# Editing a minibinder against molybdenum cofactor guanylyltransferase

The target is molybdenum cofactor guanylyltransferase from Opacimonas viscosa.

Target sequence: MMHITGVVLAGGKSQRMGQNKAYLQRFDQSMLDFTVALLTATGIDRVVINTNQPHPLHYQRIADIHPDCGPLAGIHAAMHTYIGQTDALLCMPIDMPCMQVQWLQNLLNQGKRTRRFVHVANHPLPLFVPCTDSIFMDLTERVTSAQGLGVQQFVQAHGADLITLDVDDAWTNTNTPDQWERALEKISG

Starting binder sequence: HRSPRRERRERRAFYRRLRRLRREFTPDSGDIDEAYEKALAVYRDLQREMRRRRFRREMRAIADAFLKILRARLRRLERLRREQQQ

Computed backbone of the complex, before any changes:
């Protein structure tokens, strides 16, 4: 049985949003709580929050070991913590209020079958990440040298299964208050 | 005090050593005891190397990552040895 750890990438603050995206409210639930709930609903029993800020006591927090390396810093910190204890990570950004459990389940099912990186074409996150020795060593080299820090570059170096589907609002990132309001209107209706 | 050229040479030598150690460590004859002893030897060799050299932060982080891999493999192989003897 393959063990998978869910990783919520909650690092950094968006200047365009004016606040930490993790605490934005999706109806009566924070984006942090919503994202954890999505990962839990897929059957993942270990969900950790990647952030350099204190978080509520209910969630396990993993801070970046090598900060200022974008999303790879969080992926690396989680893999560093759980190498040998988990077979893969499912890494989820915090800014997708329209995401649905079924799409995350599709990524997991493909990744469990092939044990390769998995993401939707043209959307390098959410990302299924195999926790192999070669991937961990490469990731460590990138974050320690601060070179090759693009998620897509990293994934391409190891190969990925790309899911091609009619991507709808589920993969919508919200980077501005207007995008946030539009996303909420779509899912409320 | 070290020149940039000397630093690059030392970094390349370190990475060559790590690649060699990884190849010596990799898989797997199917003999659990042999695999365990090989992994343990590589682990001890790298620990000794890290104590004897003044590693830059980057090289130390990479060596520490490899030690974590080796520890995880040793724990797995030890479990397999116990299961094989039952």
């Amino acid at each position: 049985m393959m063990h998978i750890t869910g990783v919520v990438l909650a690092g950094g603050k968006s200047q365009r949003m004016g606040q930490n995206k993790a605490y934005l409210q999706r109806f009566d639930q924070s984006m942090l709580d919503f994202t954890v709930a999505l990962l839990t609903a897929t059957g993942i029993d270990r969900v950790v929050i990647n952030t350099n800020q204190p978080h509520p006591l209910h969630y396990q927090r993993i801070a970046d070991i090598h900060p200022d390396c974008g999303p790879l810093a969080g992926i690396h910190a989680a893999m560093h913590t759980y190498i040998g204890q988990t077979d893969a990570l499912l890494c989820m950004p915090i800014d997708m209020p329209c995401m649905q459990v079924q799409w995350l389940q599709n990524l997991l099912n493909q990744g469990k079958r092939t044990r390769r990186f998995v993401h939707v074409a043209n959307h390098p996150l959410p990302l299924f990440v195999p926790c192999t020795d070669s991937i961990f060593m490469d990731l460590t080299e990138r974050v320690t040298s601060a070179q090759g820090l693009g998620v897509q570059q990293f994934v391409q170096a190891h190969g990925a299964d790309l899911i091609t589907l009619d991507v709808d609002d589920a993969w919508t990132n919200t980077n501005t208050p207007d995008q946030w309001e539009r996303a909420l209107e779509k899912i409320s209706g | 005090h070290r020149s940039p050229r000397r630093e690059r040479r030392e970094r390349r030598a370190f990475y060559r050593r790590l690649r060699r150690l990884r190849r010596e460590f990799t898989p797997d004859s199917g003999d659990i005891d042999e695999a365990y002893e090989k992994a343990l030897a590589v682990y001890r060799d790298l620990q000794r190397e890290m104590r004897r050299r003044r590693f830059r932060r980057e090289m130390r982080a990479i060596a520490d990552a490899f030690l974590k891999i080796l520890r995880a493999r040793l724990r797995r192989l030890e479990r397999l040895r116990r299961e094989q003897q039952q």

All structures and binding effects described here are computed predictions; none has been measured.

## 1. Arg19→Gln/Asp33→Glu

Bearing Arg19→Gln/Asp33→Glu, the binder is predicted to bind more strongly than the starting design. On helix 1, Gln19 grazes target Met137, whereas the arginine had no lasting contact; position 33, on helix 2, stays uninvolved. Binder Tyr15 and Leu18 now rest against target Met137, and binder Arg22 against target Asp133, suggesting that helix 1 settles closer. Both edits carry forward.

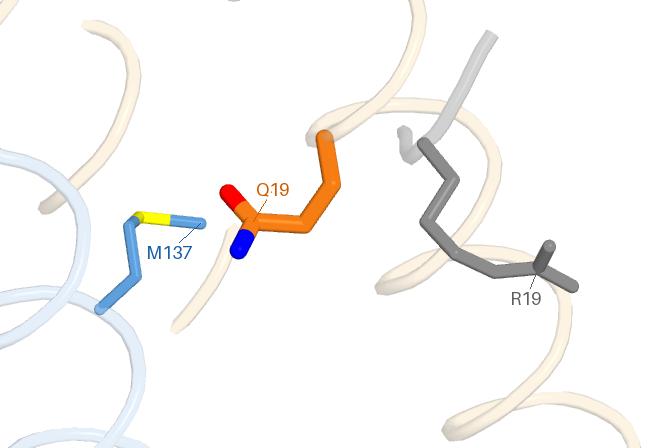
Arg19→Gln beside target Met137, with the old side chain gray, the new one orange and the target residue blue. Dashes in these pictures mark polar contacts in a single prediction; the text counts only contacts that most of the models share.

## 2. Arg11→Lys/Gln19→Phe/Ile62→Asp

Following Arg11→Lys/Gln19→Phe/Ile62→Asp, the binder is expected to bind far less tightly than the best design so far. No reliable complex emerges. Ile62, on helix 3, lay at the edge of target Met137, Thr140, Glu141 and Thr144. An aspartate there could be repelled by Glu141, although the helix 1 edits may also contribute.

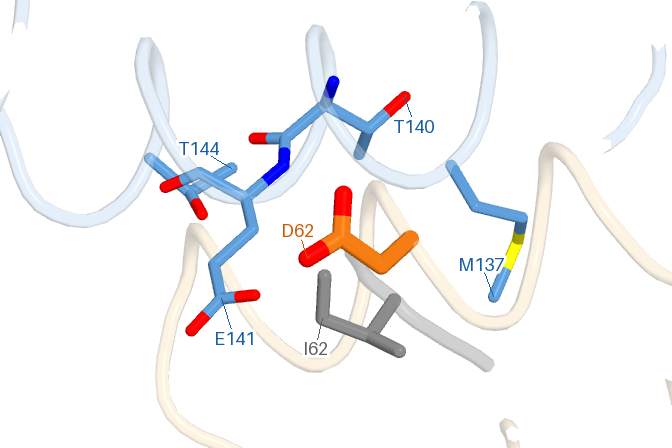
Ile62→Asp overlaid on the earlier pose, with target Met137, Thr140, Glu141 and Thr144.

## 3. Arg22→Leu/Phe25→Ile/Ile69→Val

With Arg22→Leu/Phe25→Ile/Ile69→Val, predicted affinity rises. On helix 1, Leu22 keeps the arginine's contact with target Asp133 but not Ser134, and position 25 remains outside the interface. On helix 3, the smaller Val69 holds target Asp133 and Phe136 while releasing Met137, against which binder Leu18 also stops packing. These losses do not explain the gain. All three edits are kept.

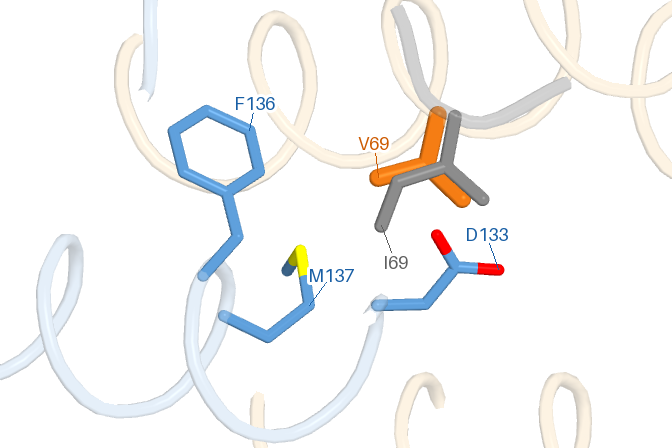
Ile69→Val with target Asp133, Phe136 and Met137.

## 4. Ala65→Asn/Arg73→Lys

Bearing Ala65→Asn/Arg73→Lys, the binder is predicted to bind far less strongly, and its placement becomes uncertain. On helix 3, Ala65 nestled against target Phe136, Met137 and Thr140, while Arg73 formed a salt bridge with target Asp133. Lysine preserves the charge, so the likelier problem is a larger, polar asparagine in a snug, mostly hydrophobic spot.

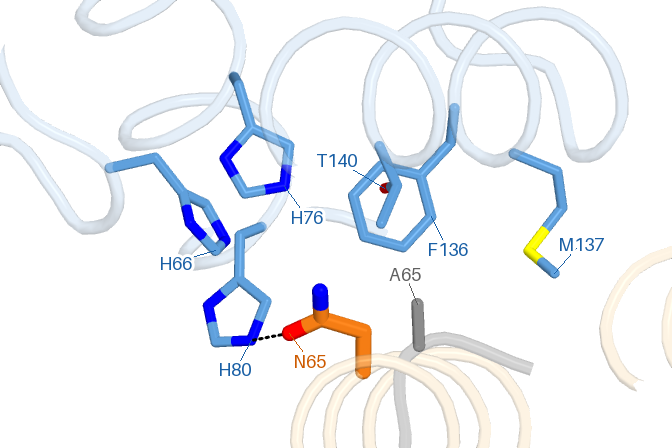
Ala65→Asn among target residues including His80, Phe136, Met137 and Thr140.

## 5. Arg11→Lys/Tyr15→His/Leu22→Arg

Following Arg11→Lys/Tyr15→His/Leu22→Arg, the binder is expected to bind less tightly. Lys11 preserves the salt bridge to target Glu141, and Arg22 still meets target Asp133. The clearest change on helix 1 is at position 15: tyrosine lay against target Met137 and Glu141 and hydrogen-bonded to the backbone of Asp138. The shorter histidine loses that bond and most of the packing, plausibly explaining the decline.

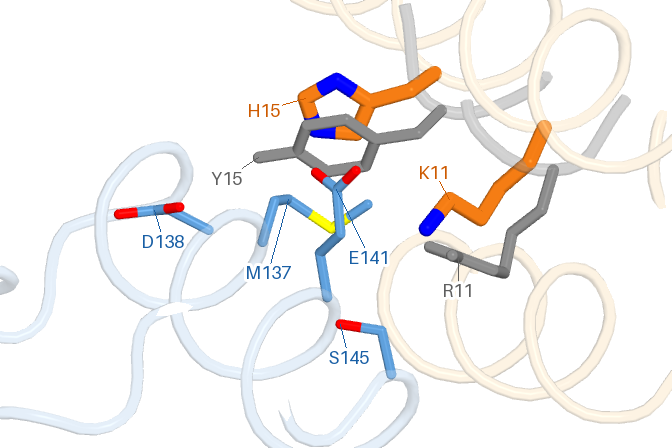
Tyr15→His/Arg11→Lys with target Met137, Asp138, Glu141 and Ser145.

## 6. Arg11→Phe/Phe66→Ile

With Arg11→Phe/Phe66→Ile, predicted affinity falls sharply, leaving no dependable model of the complex. Phenylalanine cannot reproduce binder Arg11's salt bridge to target Glu141. On helix 3, a branched isoleucine may fit against target Met137 less well than the flat ring did. Either edit could be responsible.

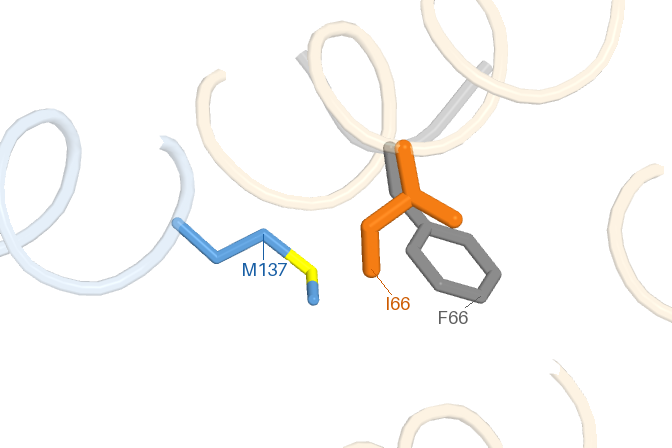
Phe66→Ile beside target Met137.

## 7. Glu58→Val/Lys68→Pro

Bearing Glu58→Val/Lys68→Pro, the binder is predicted to bind much less strongly and cannot be placed with confidence. Glu58 had leaned on target Thr144, and Lys68 on target His80 and Ile83. Proline lacks the backbone hydrogen needed for helical hydrogen bonding, so it probably distorts helix 3. Valine is also a poor helix former.

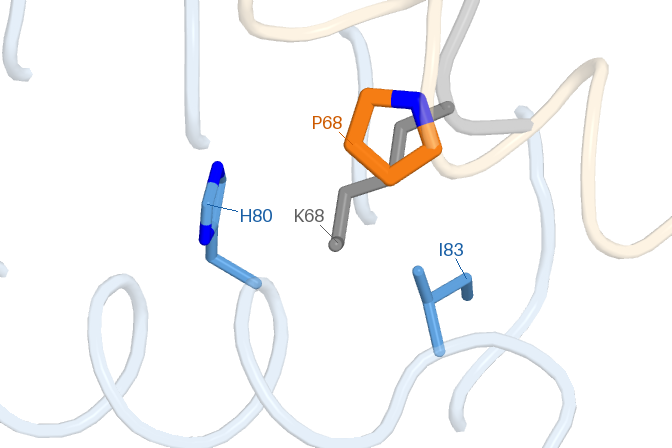
Lys68→Pro overlaid on the earlier pose, with target His80 and Ile83.

## 8. Arg73→Lys/Arg76→Asn

Following Arg73→Lys/Arg76→Asn, the binder is expected to bind less tightly. Lys73 retains the salt bridge to target Asp133, and binder position 76 has no stable contact before or after, so the contacts offer little explanation. Arginine's broad charged group may suit the aspartate better, or asparagine may weaken helix 3.

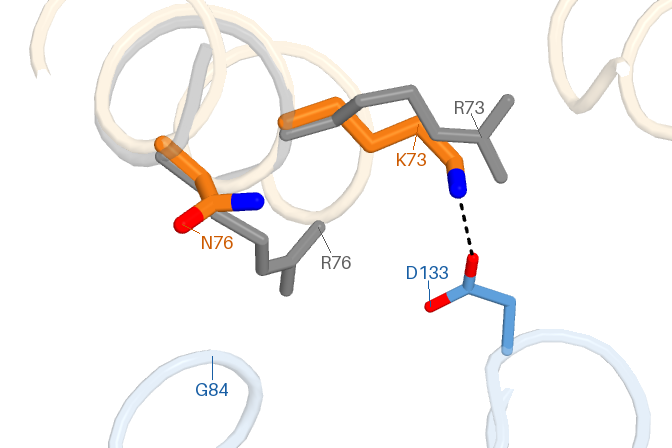
Arg73→Lys/Arg76→Asn with target Gly84 and Asp133.

## 9. Arg12→Asn/Leu18→Trp

With Arg12→Asn/Leu18→Trp, computed affinity falls steeply. Asn12 brushes target Glu141 just as the arginine did, while Trp18 loses leucine's faint contact with target Met137. Such small changes along helix 1 do not account for so large a drop.

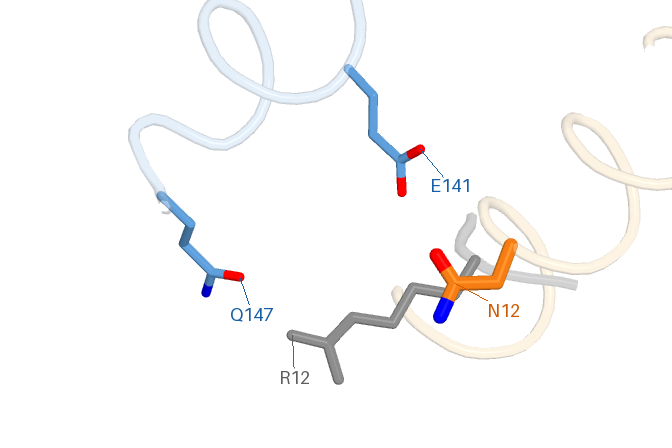
Arg12→Asn with target Glu141 and Gln147.

## 10. Arg12→Glu/Leu22→Ala

Bearing Arg12→Glu/Leu22→Ala, the binder is predicted to bind far less strongly. Position 12 loses its light touch on target Glu141, and Ala22 scarcely reaches target Asp133. Binder Tyr15 also stops packing against Glu141. New contacts from binder Leu18 to target Met137 and from binder Arg57 to the backbone of target Thr144 do not compensate. Reversing a charge near an acidic residue while shrinking a supporting side chain may shift helix 1.

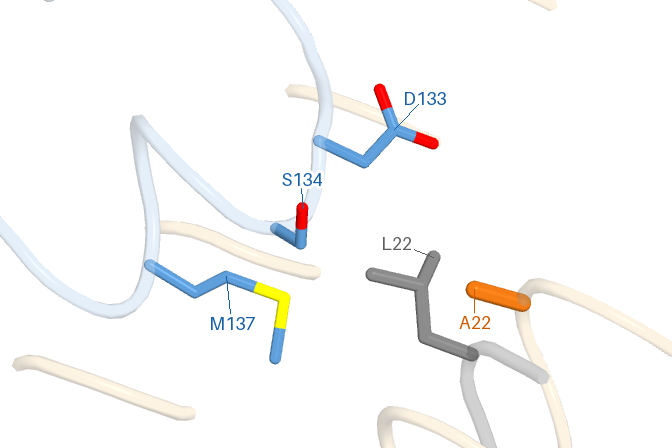
Leu22→Ala with target Asp133, Ser134 and Met137.

## 11. Arg11→Lys/Leu22→His

Following Arg11→Lys/Leu22→His, the binder is expected to bind about as tightly as the best design so far. Lys11 maintains the salt bridge to target Glu141, and His22 keeps the packing against target Asp133 while adding a hydrogen bond. That bond may merely repay the cost of taking polar groups out of water. Neither edit is kept.

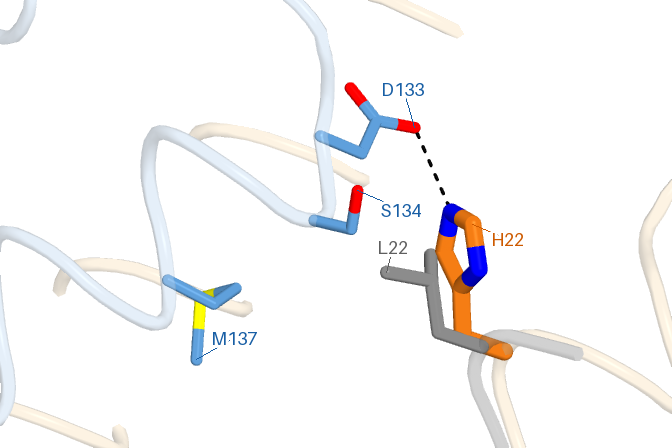
Leu22→His with target Asp133, Ser134 and Met137.

## 12. Arg11→Gln/Val69→His

With Arg11→Gln/Val69→His, predicted affinity falls greatly, and no trustworthy bound arrangement is found. Glutamine removes the charge that paired with target Glu141. Val69 had fitted against target Asp133 and Phe136, where a polar ring may be harder to accommodate than valine or the original isoleucine.

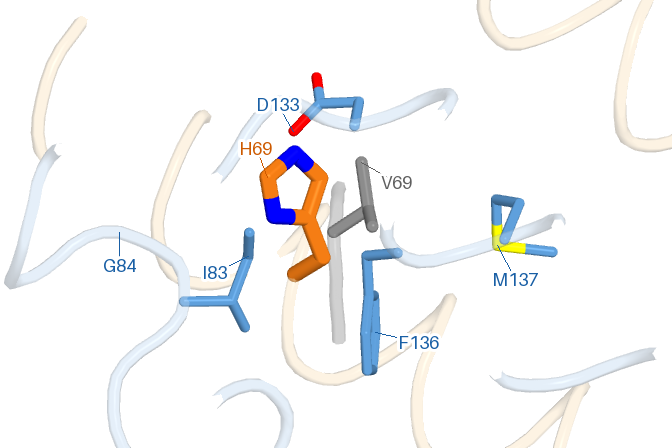
Val69→His overlaid on the earlier pose, with target Ile83, Gly84, Asp133, Phe136 and Met137.

## 13. Arg11→Ala/Ala72→Ile

Bearing Arg11→Ala/Ala72→Ile, the binder is predicted to bind more strongly. Ala11 gives up the salt bridge to target Glu141, which is evidently dispensable here. On helix 3, Ile72 packs against the target loop at Ile83 and Gly84, which alanine only skimmed. Binder Lys68 gains a hydrogen bond to the backbone of target His80 and contact with Phe136, and binder Glu58 reaches target Ser145. Better hydrophobic filling beside the loop is a plausible cause, though the edits are not tested separately. Both carry forward.

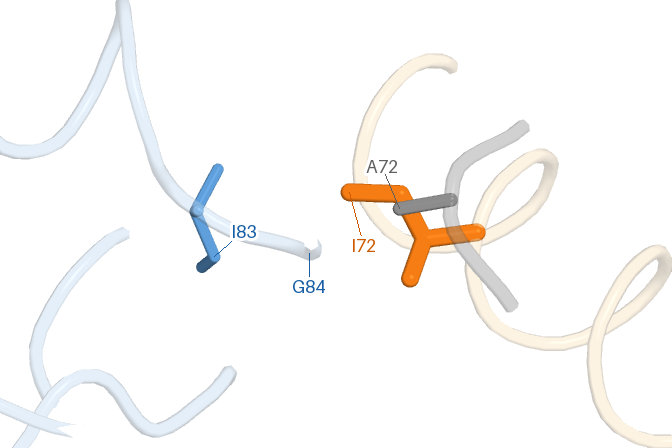
Ala72→Ile with target Ile83 and Gly84.

## 14. Phe66→Gly/Lys68→Tyr

Following Phe66→Gly/Lys68→Tyr, the binder is expected to bind far less tightly than the new best design so far. Tyr68 reproduces the lysine's contacts, but Gly66 nearly loses target Met137. Binder Leu22 leaves target Asp133, while binder Leu18 and Ile62 pick up target Met137 and Glu141, respectively. Glycine's flexibility may loosen helix 3, although a cost from the bulky tyrosine cannot be excluded.

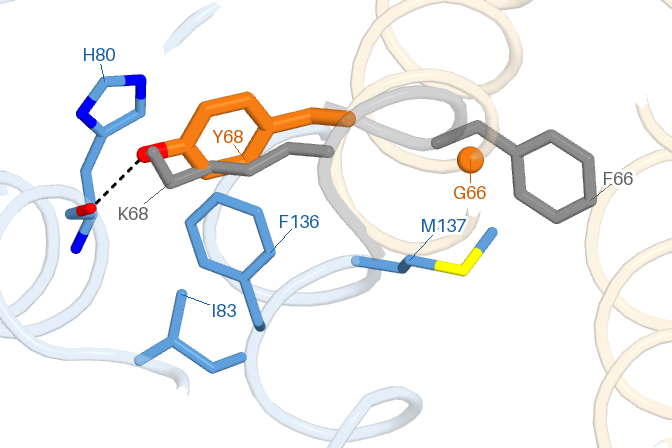
Lys68→Tyr/Phe66→Gly with target His80, Ile83, Phe136 and Met137.

## 15. Arg8→Met/Phe66→Tyr/Val69→Ala

With Arg8→Met/Phe66→Tyr/Val69→Ala, modelled affinity falls sharply, and the binder has no convincing position on the target. Arg8 had only grazed target Ser145. The other edits look more consequential: tyrosine adds a polar hydroxyl near target Met137, and alanine may leave a gap beside target Phe136.

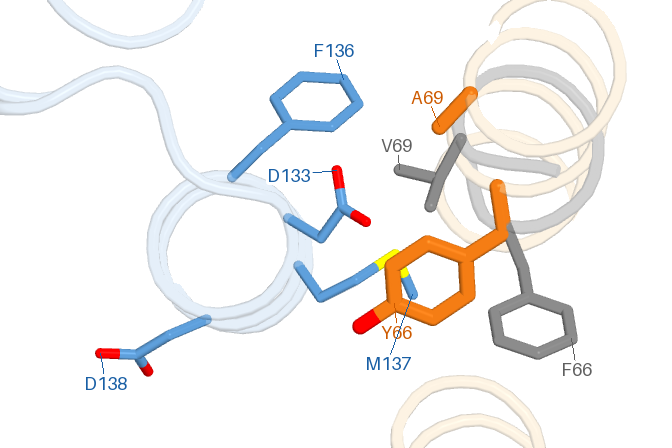
Val69→Ala/Phe66→Tyr overlaid on the earlier pose, with target Asp133, Phe136, Met137 and Asp138.

## 16. Glu58→Leu/Ala65→Phe

Bearing Glu58→Leu/Ala65→Phe, the binder is predicted to bind much less strongly, with no reliable complex to inspect. Glu58 had rested on target Thr144 and Ser145, and Ala65 against target Phe136, Met137 and Thr140. Both polar and hydrophobic replacements of Ala65 have now accompanied large losses, suggesting that space is the constraint.

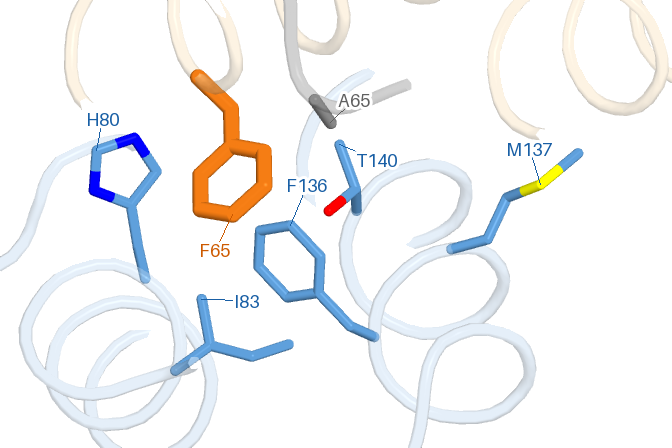
Ala65→Phe with target His80, Ile83, Phe136, Met137 and Thr140.

## 17. Ala61→Asn/Ile72→Trp

Following Ala61→Asn/Ile72→Trp, the binder is expected to bind far less tightly. On helix 3, Asn61 keeps target Thr144 and adds His66, while Trp72 retains target Gly84 but loses Ile83. Binder Lys68 also loses its hydrogen bond to target His80 and its contact with Phe136. Tryptophan may be too large, levering the helix away from the loop.

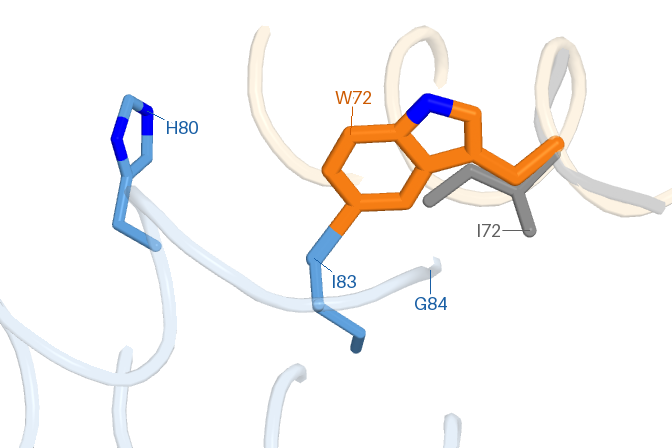
Ile72→Trp with target His80, Ile83 and Gly84.

## 18. Glu58→Met/Phe66→Ala

With Glu58→Met/Phe66→Ala, predicted affinity stays about where it was. Met58 still meets target Thr144 and Ser145, without placing a negative charge near Glu141. Ala66 still touches target Met137, now joined by binder Leu18 and Leu22, and binder Arg8 reaches target Gln147. However, Leu22 leaves target Asp133, and binder Tyr15 loses its hydrogen bond. Gains and losses may cancel, but the ring at position 66 is not essential in this setting. The edits are not kept.

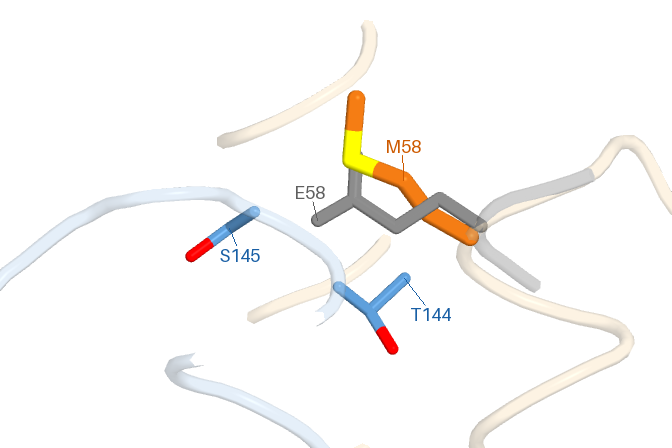
Glu58→Met with target Thr144 and Ser145.

## The final design and what the target wants

The best design overall is variant 13, which carries Arg11→Ala/Arg19→Gln/Arg22→Leu/Phe25→Ile/Asp33→Glu/Ile69→Val/Ala72→Ile. It is predicted to bind far more strongly than the starting design, with a confidently modelled interface.

Final binder sequence: HRSPRRERREARAFYRRLQRLLREITPDSGDIEEAYEKALAVYRDLQREMRRRRFRREMRAIADAFLKVLRIRLRRLERLRREQQQ

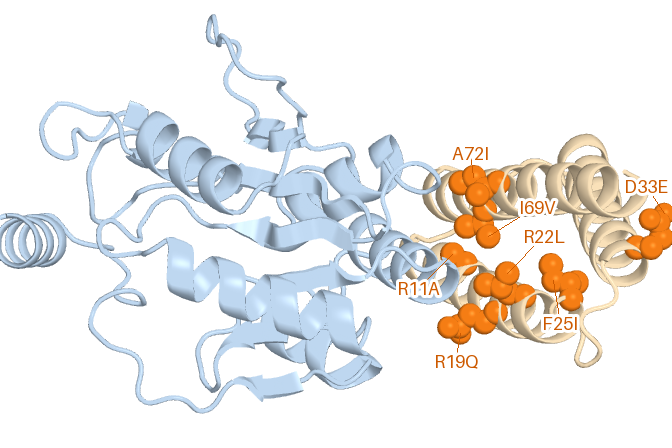
The final complex, with the target pale blue, the binder pale orange and side chains that differ from the start as orange spheres.

The predictions favor a binder whose helix 3 lies along the target helix from Asp133 to Ser145 and reaches His80, Ile83 and Gly84. Because every variant combines edits, the preferences at individual positions are inferences.

On binder helix 3, fit appears to matter most: a small alanine at 65, a compact hydrophobic residue such as valine at 69, and a medium-sized one such as isoleucine at 72. Around these, the predictions favor keeping Ala61 against target Thr144, Lys68 against target His80, and Arg73 paired with target Asp133. Binder positions 58 and 66 allow more latitude, since methionine with alanine does about as well as glutamate with phenylalanine.

On binder helix 1, the predictions favor tyrosine at 15, for both packing and its hydrogen bond to the backbone of target Asp138, and leucine or histidine at 22. Arg12 is worth retaining despite its faint contact, whereas a salt bridge from position 11 is optional.

The predictions argue against proline or glycine within helix 3, larger residues at binder position 65, histidine at 69, tryptophan at 72, and new negative charges at 12 or 62, close to target Glu141.